Biochemist: The target is a nuclear transport factor 2 family protein from Sphingomonadales.

Target sequence: MPKQCTEVNLADWEDRIKRLEDAEAIRNLIASYGPAADRGDAKTVSEIWWKDGAYDVGGFGVSKGRVEIAALITGDTHRQLMAKGCAHILSPHEIDLEGDRATATGYSTVFRKSDSEYEAWRVSFNEWIFEKREDEWRAVLRVNRPVDGKGGLNEH

Starting binder: SSRSPGVLARQRAIAQTLIRKLERVMRQILQKASVDDEDLEIFWDAADLANFLHRLVDAIDNDDDDALDELTDDEFDETTRSTEALVARFARRQ

This is the structural model for those sequences.
Amino acid sequence: MPKQCTEVNLADWEDRIKRLEDAEAIRNLIASYGPAADRGDAKTVSEIWWKDGAYDVGGFGVSKGRVEIAALITGDTHRQLMAKGCAHILSPHEIDLEGDRATATGYSTVFRKSDSEYEAWRVSFNEWIFEKREDEWRAVLRVNRPVDGKGGLNEH
Amino acid sequence: SSRSPGVLARQRAIAQTLIRKLERVMRQILQKASVDDEDLEIFWDAADLANFLHRLVDAIDNDDDDALDELTDDEFDETTRSTEALVARFARRQ
């Protein structure tokens, strides 16, 4: 009984640290979207996804691959937001890690400057799928839907 | 801004011409059935150059002296040269 209790070996610590590192990498990817989008950094935005990844933006369609995802940042709608002043705020996301695959869910709000104020231009719920390939995490899918009280992939 | 109205008007006109060229390159890449790594690099570079030029046009249109101080003549000259090189690079791939 004594040897079975409370003992932590090196392999257990390495596994726990790896899971924390995986979750942190995913959190950093999600957190990087807003500032990158707001500065018009199409490269940084598109690199959040794997080359075969997709971004499904409710009301705007599905962008497949990095060129189409980058084009969301260079397009007229986004450029007009940037010109007025915008902030894409992504909340902390709940992450469900399972080996080399993870799902993440959370809210995002686009604030847009209007005269002397900032207004919520778009409030959305996000569902992401991430994959780890060659020791790197990137998104394979993000689904963004306007908030209607449900917010999930199953609802839209 | 230390730039005269005449200089700013000329820079604005050049910037708009360069933006149209960059947007054409990006649209042509976006329409390709297959995109390779060099196409993606060209798209990214075009996006960065277009961002600078759009910010310059906006700064001029809004009389934003702080932004104009950050968007220097040297950067404009470099952006002009880089845009022309990028357009030529893309054309050679066609």

Structural biologist: Every structure and binding effect here is computed, not measured.

Biochemist: The first round is D58K, in the binder's second helix. What does it do?

Structural biologist: Asp58 only grazes the target's Ala83. With lysine, predicted affinity is higher, and this becomes the working design. Lys58 hydrogen-bonds to the backbone of Ala83, probably because its long side chain can bring a donor to a carbonyl that aspartate cannot satisfy.

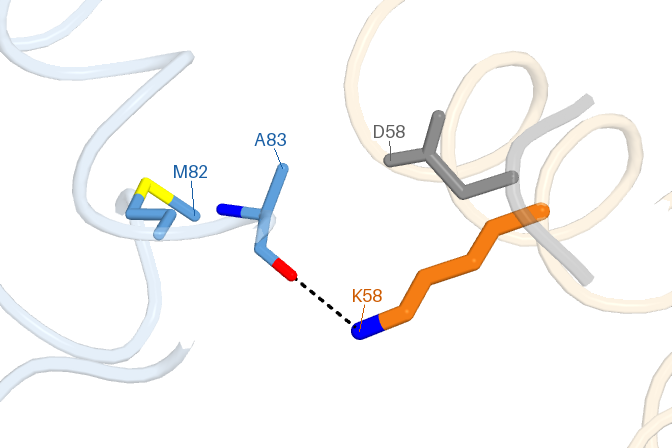
D58K beside the target's Met82 and Ala83, with the old side chain gray, the new one orange and target residues blue. Dashes in these pictures mark polar contacts in a single prediction; the description keeps to bonds found in a majority of the models.

Biochemist: And H54F, in the same helix?

Structural biologist: His54 rests against the target's Arg79. The substitution is predicted to impair binding severely, so it is dropped. Phe54 reaches Met82 and Ala83 as well, but the binder's Ile29 and Val35 leave the target's Val67, and its Asp37 loses a salt bridge to Lys51. The local gain may cost the fit elsewhere.

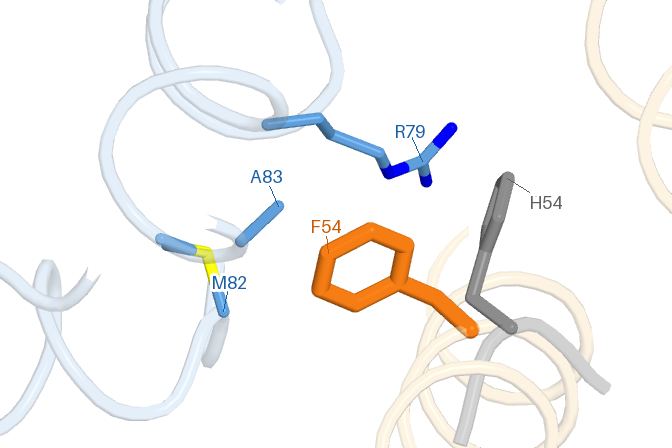
H54F with the target's Arg79, Met82 and Ala83.

Biochemist: What about V35M, in the loop between those first two helices?

Structural biologist: Val35 touches the target's Val67. Predicted affinity is much lower, and valine stays. Methionine still meets Val67, but the binder's Ile29 no longer does, and the contacts from Asp37 to Lys51 and Leu40 to Arg66 disappear. The longer chain may displace its neighbors.

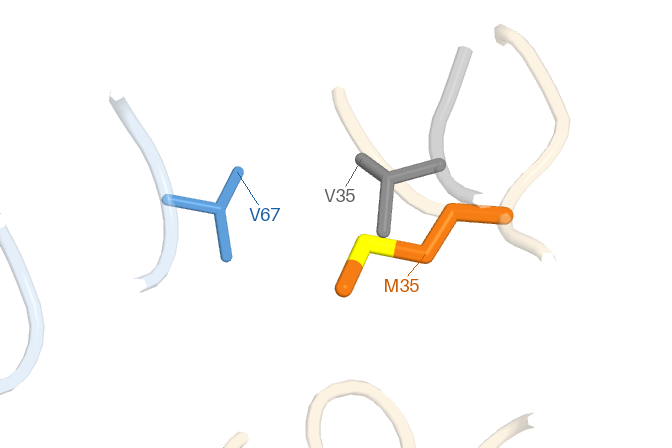
V35M with the target's Val67.

Biochemist: How does M26F fare, in the first helix?

Structural biologist: Met26 lies against the target's Thr74. Phenylalanine is predicted to impair binding greatly and is set aside. The variant has no reliable placement on the target, so I can only suspect that a broad, rigid ring fits poorly there.

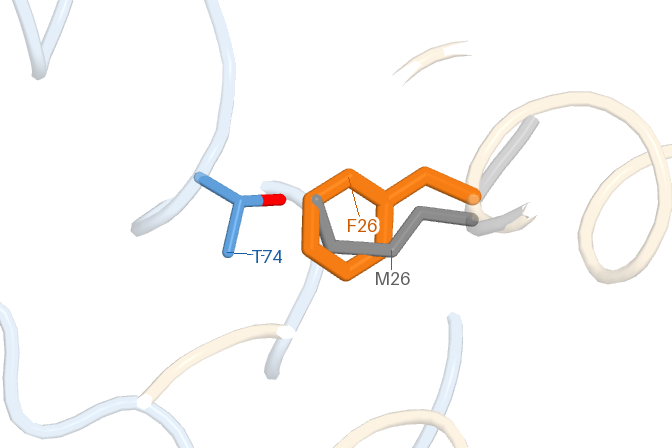
M26F overlaid on the earlier design's pose, with the target's Thr74.

Biochemist: Next is W44D, in the second helix.

Structural biologist: Trp44 leans on the target's Lys43 and Glu47 and hydrogen-bonds to Ser46. Predicted affinity falls sharply, so tryptophan remains. No dependable binding arrangement emerges. Aspartate gives up the ring's surface and could put negative charge near Glu47, either of which might hurt.

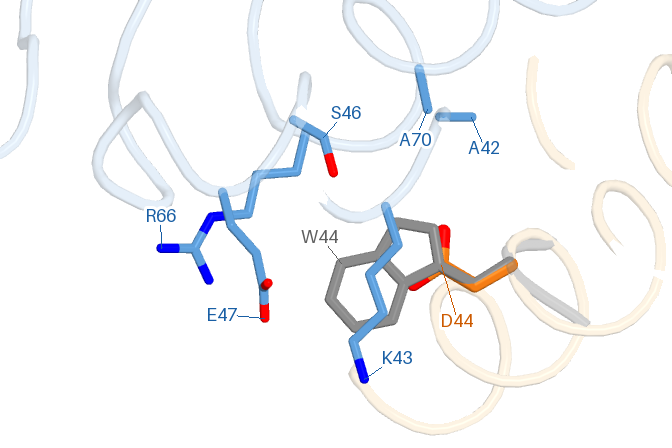
W44D overlaid on the earlier design's pose, with the target's Ala42, Lys43, Ser46, Glu47, Arg66 and Ala70.

Biochemist: E23D shortens an acidic side chain in the first helix. What follows?

Structural biologist: Glu23 forms a salt bridge with the target's Arg79. The substitution is predicted to improve binding and joins D58K in the working design. Asp23 has no persistent partner on the target, while the binder's Asn51 gains a hydrogen bond to Arg79. Perhaps the arginine is freed to pair differently, though the contacts don't fully explain the gain.

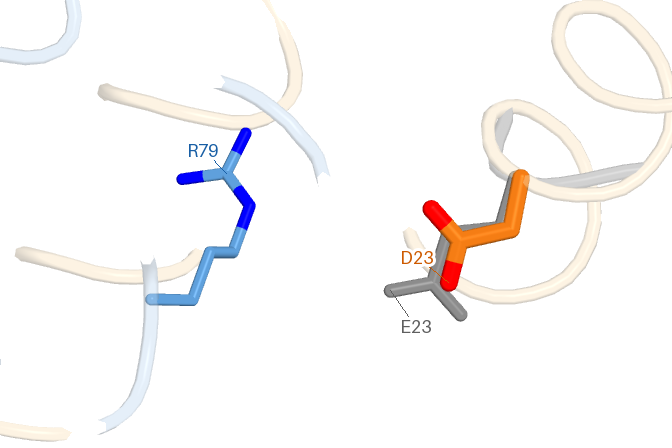
E23D with the target's Arg79.

Biochemist: What happens with D37Y, early in the second helix?

Structural biologist: Asp37 pairs with the target's Lys51. With tyrosine, predicted affinity is far lower, and we keep aspartate. Where this variant would sit is uncertain, but losing the charge that complements the lysine is a plausible cause.

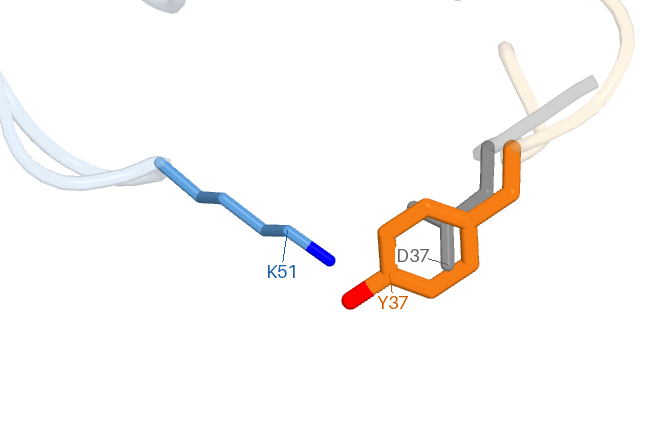
D37Y overlaid on the earlier design's pose, with the target's Lys51.

Biochemist: And A50T, farther along that helix?

Structural biologist: Ala50 just brushes the target's Arg79. Predicted affinity is essentially unchanged, and the working design keeps alanine. Threonine makes the same marginal contact, suggesting room for a slightly larger residue but no reward for it.

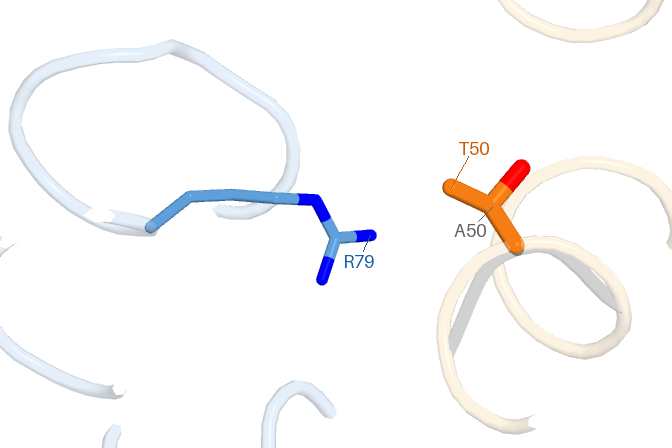
A50T with the target's Arg79.

Biochemist: What does M26L do?

Structural biologist: It replaces the methionine against the target's Thr74. Binding is predicted to stay about level, so Met26 remains. Leucine also contacts Thr74. Nearby polar contacts reshuffle: the binder's Asp23 pairs with Arg79, Asn51 trades its bonds to Gly40 and Arg79 for the backbone of Arg39, and Lys58 bonds to the backbone of Met82. Either aliphatic chain seems to suit a site where phenylalanine does not.

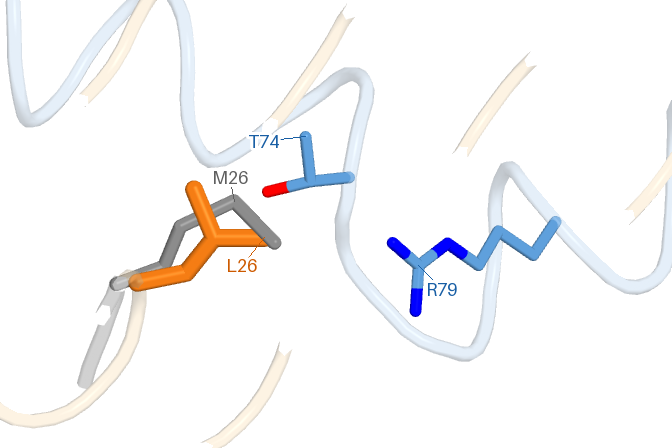
M26L with the target's Thr74 and Arg79.

Biochemist: Now A47V, in the middle of the second helix.

Structural biologist: Ala47 lightly touches the target's Ala42, Thr74 and Arg79. Valine is predicted to impair binding substantially and is not kept. It presses on Thr74, while the binder's Ile29 and Leu40 lose Val67, and Leu40 also loses Arg66. Its Asp23 ends up near the target's similarly charged Asp76. The branched side chain may act as a wedge.

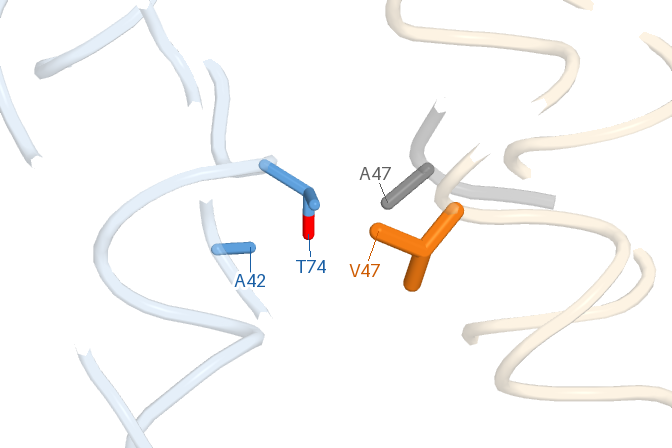
A47V with the target's Ala42 and Thr74.

Biochemist: How about F43L, one helical turn earlier?

Structural biologist: Phe43 covers the target's Val67, Ala70 and Ala71. Predicted affinity drops steeply, and phenylalanine stays. The variant cannot be placed with confidence. Those small hydrophobic target residues probably offer a shallow surface that a flat ring covers better than leucine can.

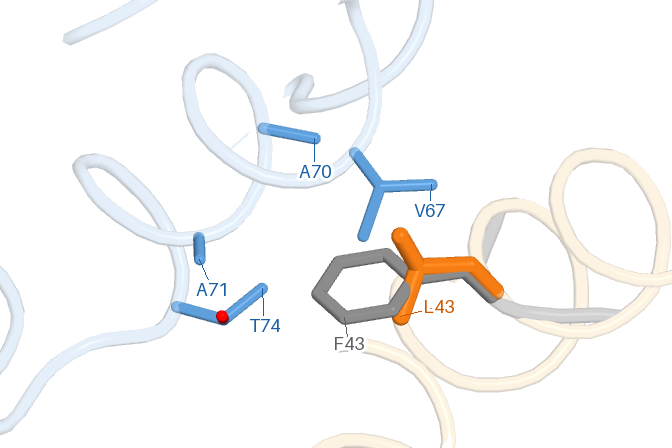
F43L overlaid on the earlier design's pose, with the target's Val67, Ala70, Ala71 and Thr74.

Biochemist: This round combines W44Y and H54F. What comes of it?

Structural biologist: Trp44 contacts the target's Lys43, Ser46 and Glu47, and His54 contacts Arg79. Together the substitutions are predicted to improve binding, and both enter the working design. Tyr44 keeps the Lys43 contact and the Ser46 hydrogen bond but leaves Glu47. Phe54 spreads across Arg79, Met82 and Ala83. The binder's Asp23 pairs with Arg79, Asn51 bonds to the backbone of Arg39 instead of Arg79, and Lys58 moves its backbone bond from Ala83 to Met82.

Biochemist: Yet H54F alone lowered predicted affinity.

Structural biologist: Yes, in a design with Trp44 and Glu23. This time the Asp37 salt bridge survives. The smaller ring at 44, or the shorter acid at 23, may let both ends of the helix settle at once. W44Y is not tested alone, so neither substitution can take the credit.

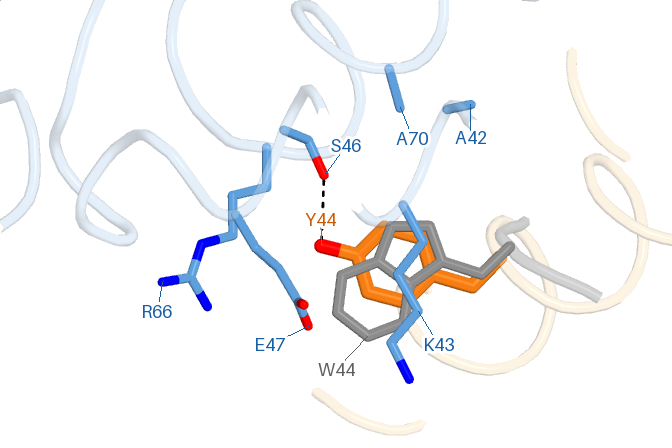
W44Y with the target's Ala42, Lys43, Ser46, Glu47, Arg66 and Ala70.

Biochemist: What is the effect of F43A?

Structural biologist: It removes the ring lying over the target's Val67, Ala70 and Ala71. Predicted affinity is much lower, so Phe43 is retained. Again there is no trustworthy model of the complex. A methyl group presumably leaves most of that patch uncovered.

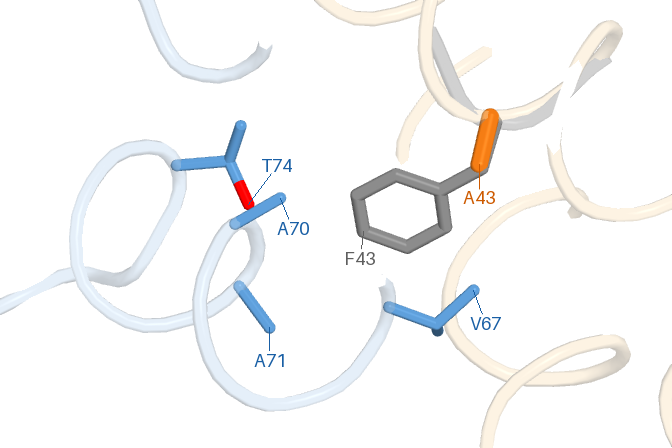
F43A overlaid on the earlier design's pose, with the target's Val67, Ala70, Ala71 and Thr74.

Biochemist: And K58V?

Structural biologist: Lys58 now bonds to the backbone of the target's Met82 and rests on Ala83. Predicted affinity hardly moves, and lysine stays. Valine keeps the Ala83 contact without the hydrogen bond, and the binder's Phe54 slips off Met82. So that bond looks dispensable here, and the earlier gain may owe something to simply removing aspartate.

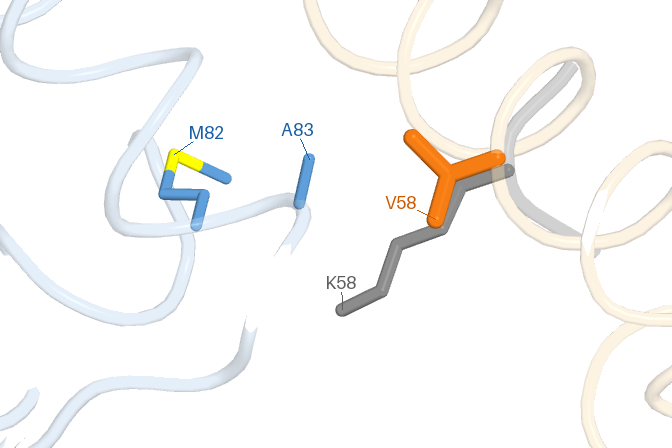
K58V with the target's Met82 and Ala83.

Biochemist: What about D37F together with A50T?

Structural biologist: Asp37 holds the salt bridge to the target's Lys51, and Ala50 skims Arg79. The pair is predicted to impair binding heavily, and neither is adopted. Phe37 finds no lasting contact, and Thr50 still only skims Arg79. The binder's Phe54 loses Met82 and Ala83, and Asn51 loses Arg39. I suspect D37F, since A50T alone was neutral and D37Y unfavorable, though both were tried on an earlier design.

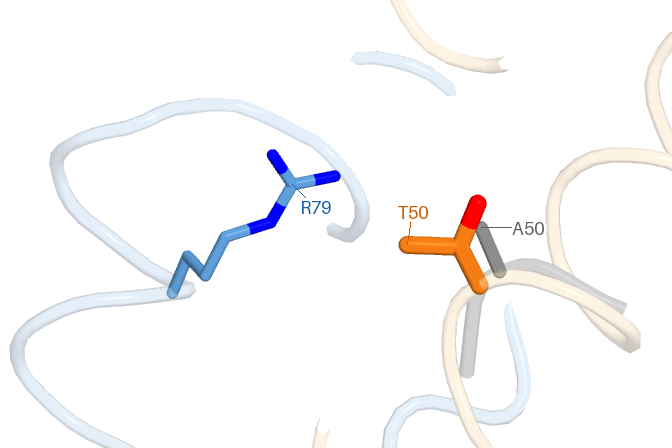
A50T with the target's Arg79.

Biochemist: Y44F removes a hydroxyl. What does that do?

Structural biologist: Tyr44 lies against the target's Lys43 and hydrogen-bonds to Ser46. Predicted affinity is lower, so we keep tyrosine. Phe44 touches Lys43, Ser46, Arg66 and Ala70 but cannot make the bond. The binder's Ile29, Asp37 and Leu40 lose their respective partners Val67, Lys51 and Arg66, and its Asp48 approaches the target's Asp41, another acid. The hydrogen bond may help hold the helix in position.

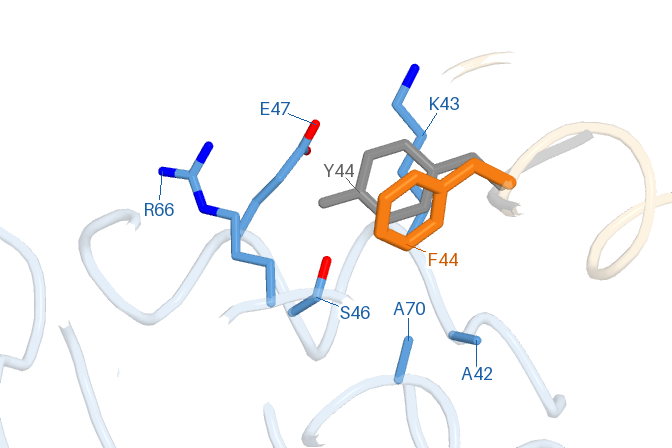
Y44F with the target's Ala42, Lys43, Ser46, Glu47, Arg66 and Ala70.

Biochemist: How does F43I turn out?

Structural biologist: It replaces the ring on the target's Val67, Ala70 and Ala71. Isoleucine is predicted to impair binding severely and is discarded. Its placement is unresolved, as with leucine and alanine, which suggests that hydrophobicity is insufficient without the ring's size and shape.

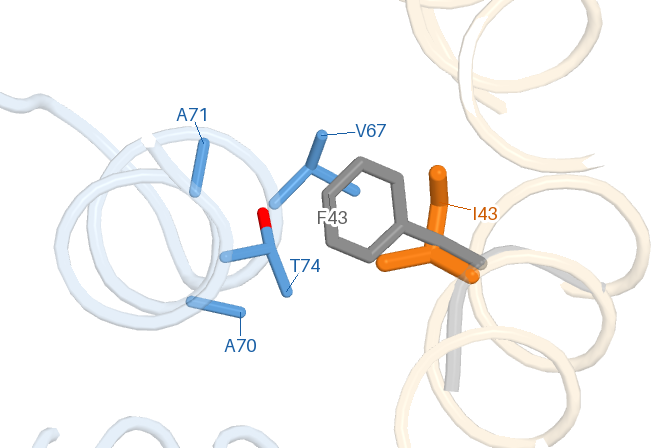
F43I overlaid on the earlier design's pose, with the target's Val67, Ala70, Ala71 and Thr74.

Biochemist: And I29V in the first helix, with L40F in the second?

Structural biologist: Ile29 touches the target's Val67, and Leu40 touches Arg66. Predicted affinity is lower, and the working design stands. Val29 scarcely reaches Val67, while Phe40 contacts Val67 instead of Arg66. The ring may not make up for the packing lost, but the two effects cannot be separated.

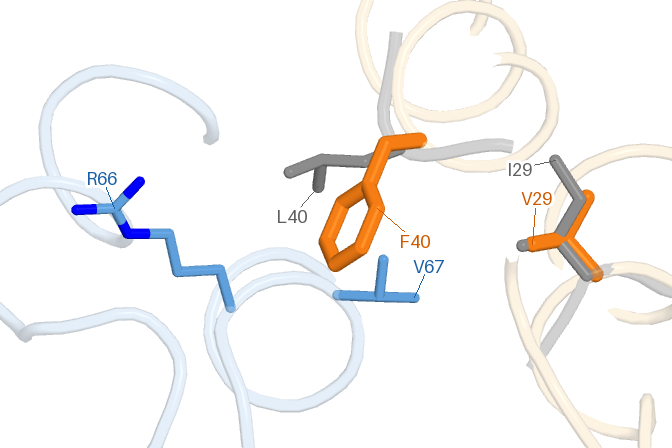
I29V and L40F with the target's Arg66 and Val67.

Biochemist: Which design is best overall?

Structural biologist: The one carrying E23D, W44Y, H54F and D58K. Its predicted affinity is far higher than the starting binder's, and its interface is modelled with confidence.

Final binder: SSRSPGVLARQRAIAQTLIRKLDRVMRQILQKASVDDEDLEIFYDAADLANFLFRLVKAIDNDDDDALDELTDDEFDETTRSTEALVARFARRQ

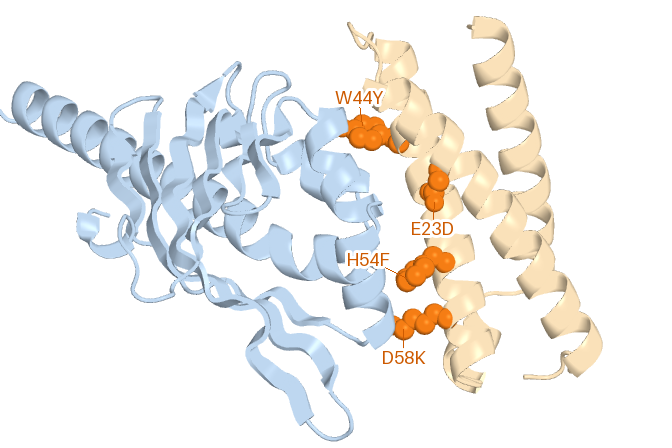
The whole final complex, with the target pale blue, the binder pale orange and side chains that differ from the start as orange spheres.

Biochemist: So what does this target want from a binder?

Structural biologist: The predictions favor hydrophobic cover for the target's Val67, Ala70 and Ala71, centered on the binder's Phe43 and supported by Ile29 and Leu30, with Leu40 against Arg66. They favor methionine or leucine at binder position 26 against Thr74, aspartate at 37 opposite Lys51, and a ring at 44 that can hydrogen-bond to Ser46.

Around the target's Arg79, Met82 and Ala83, they favor the binder's Asp23 and Phe54, the latter only as seen alongside Asp23 and Tyr44, with Asn51 bonding to the nearby target backbone. Lysine and valine serve about equally at 58.

They argue against aliphatic replacements for Phe43, aspartate or phenylalanine at 44, aromatic rings at 26 or 37, and extra bulk at 35 or 47. A new local contact is worth little in these models when it costs the binder its hold elsewhere.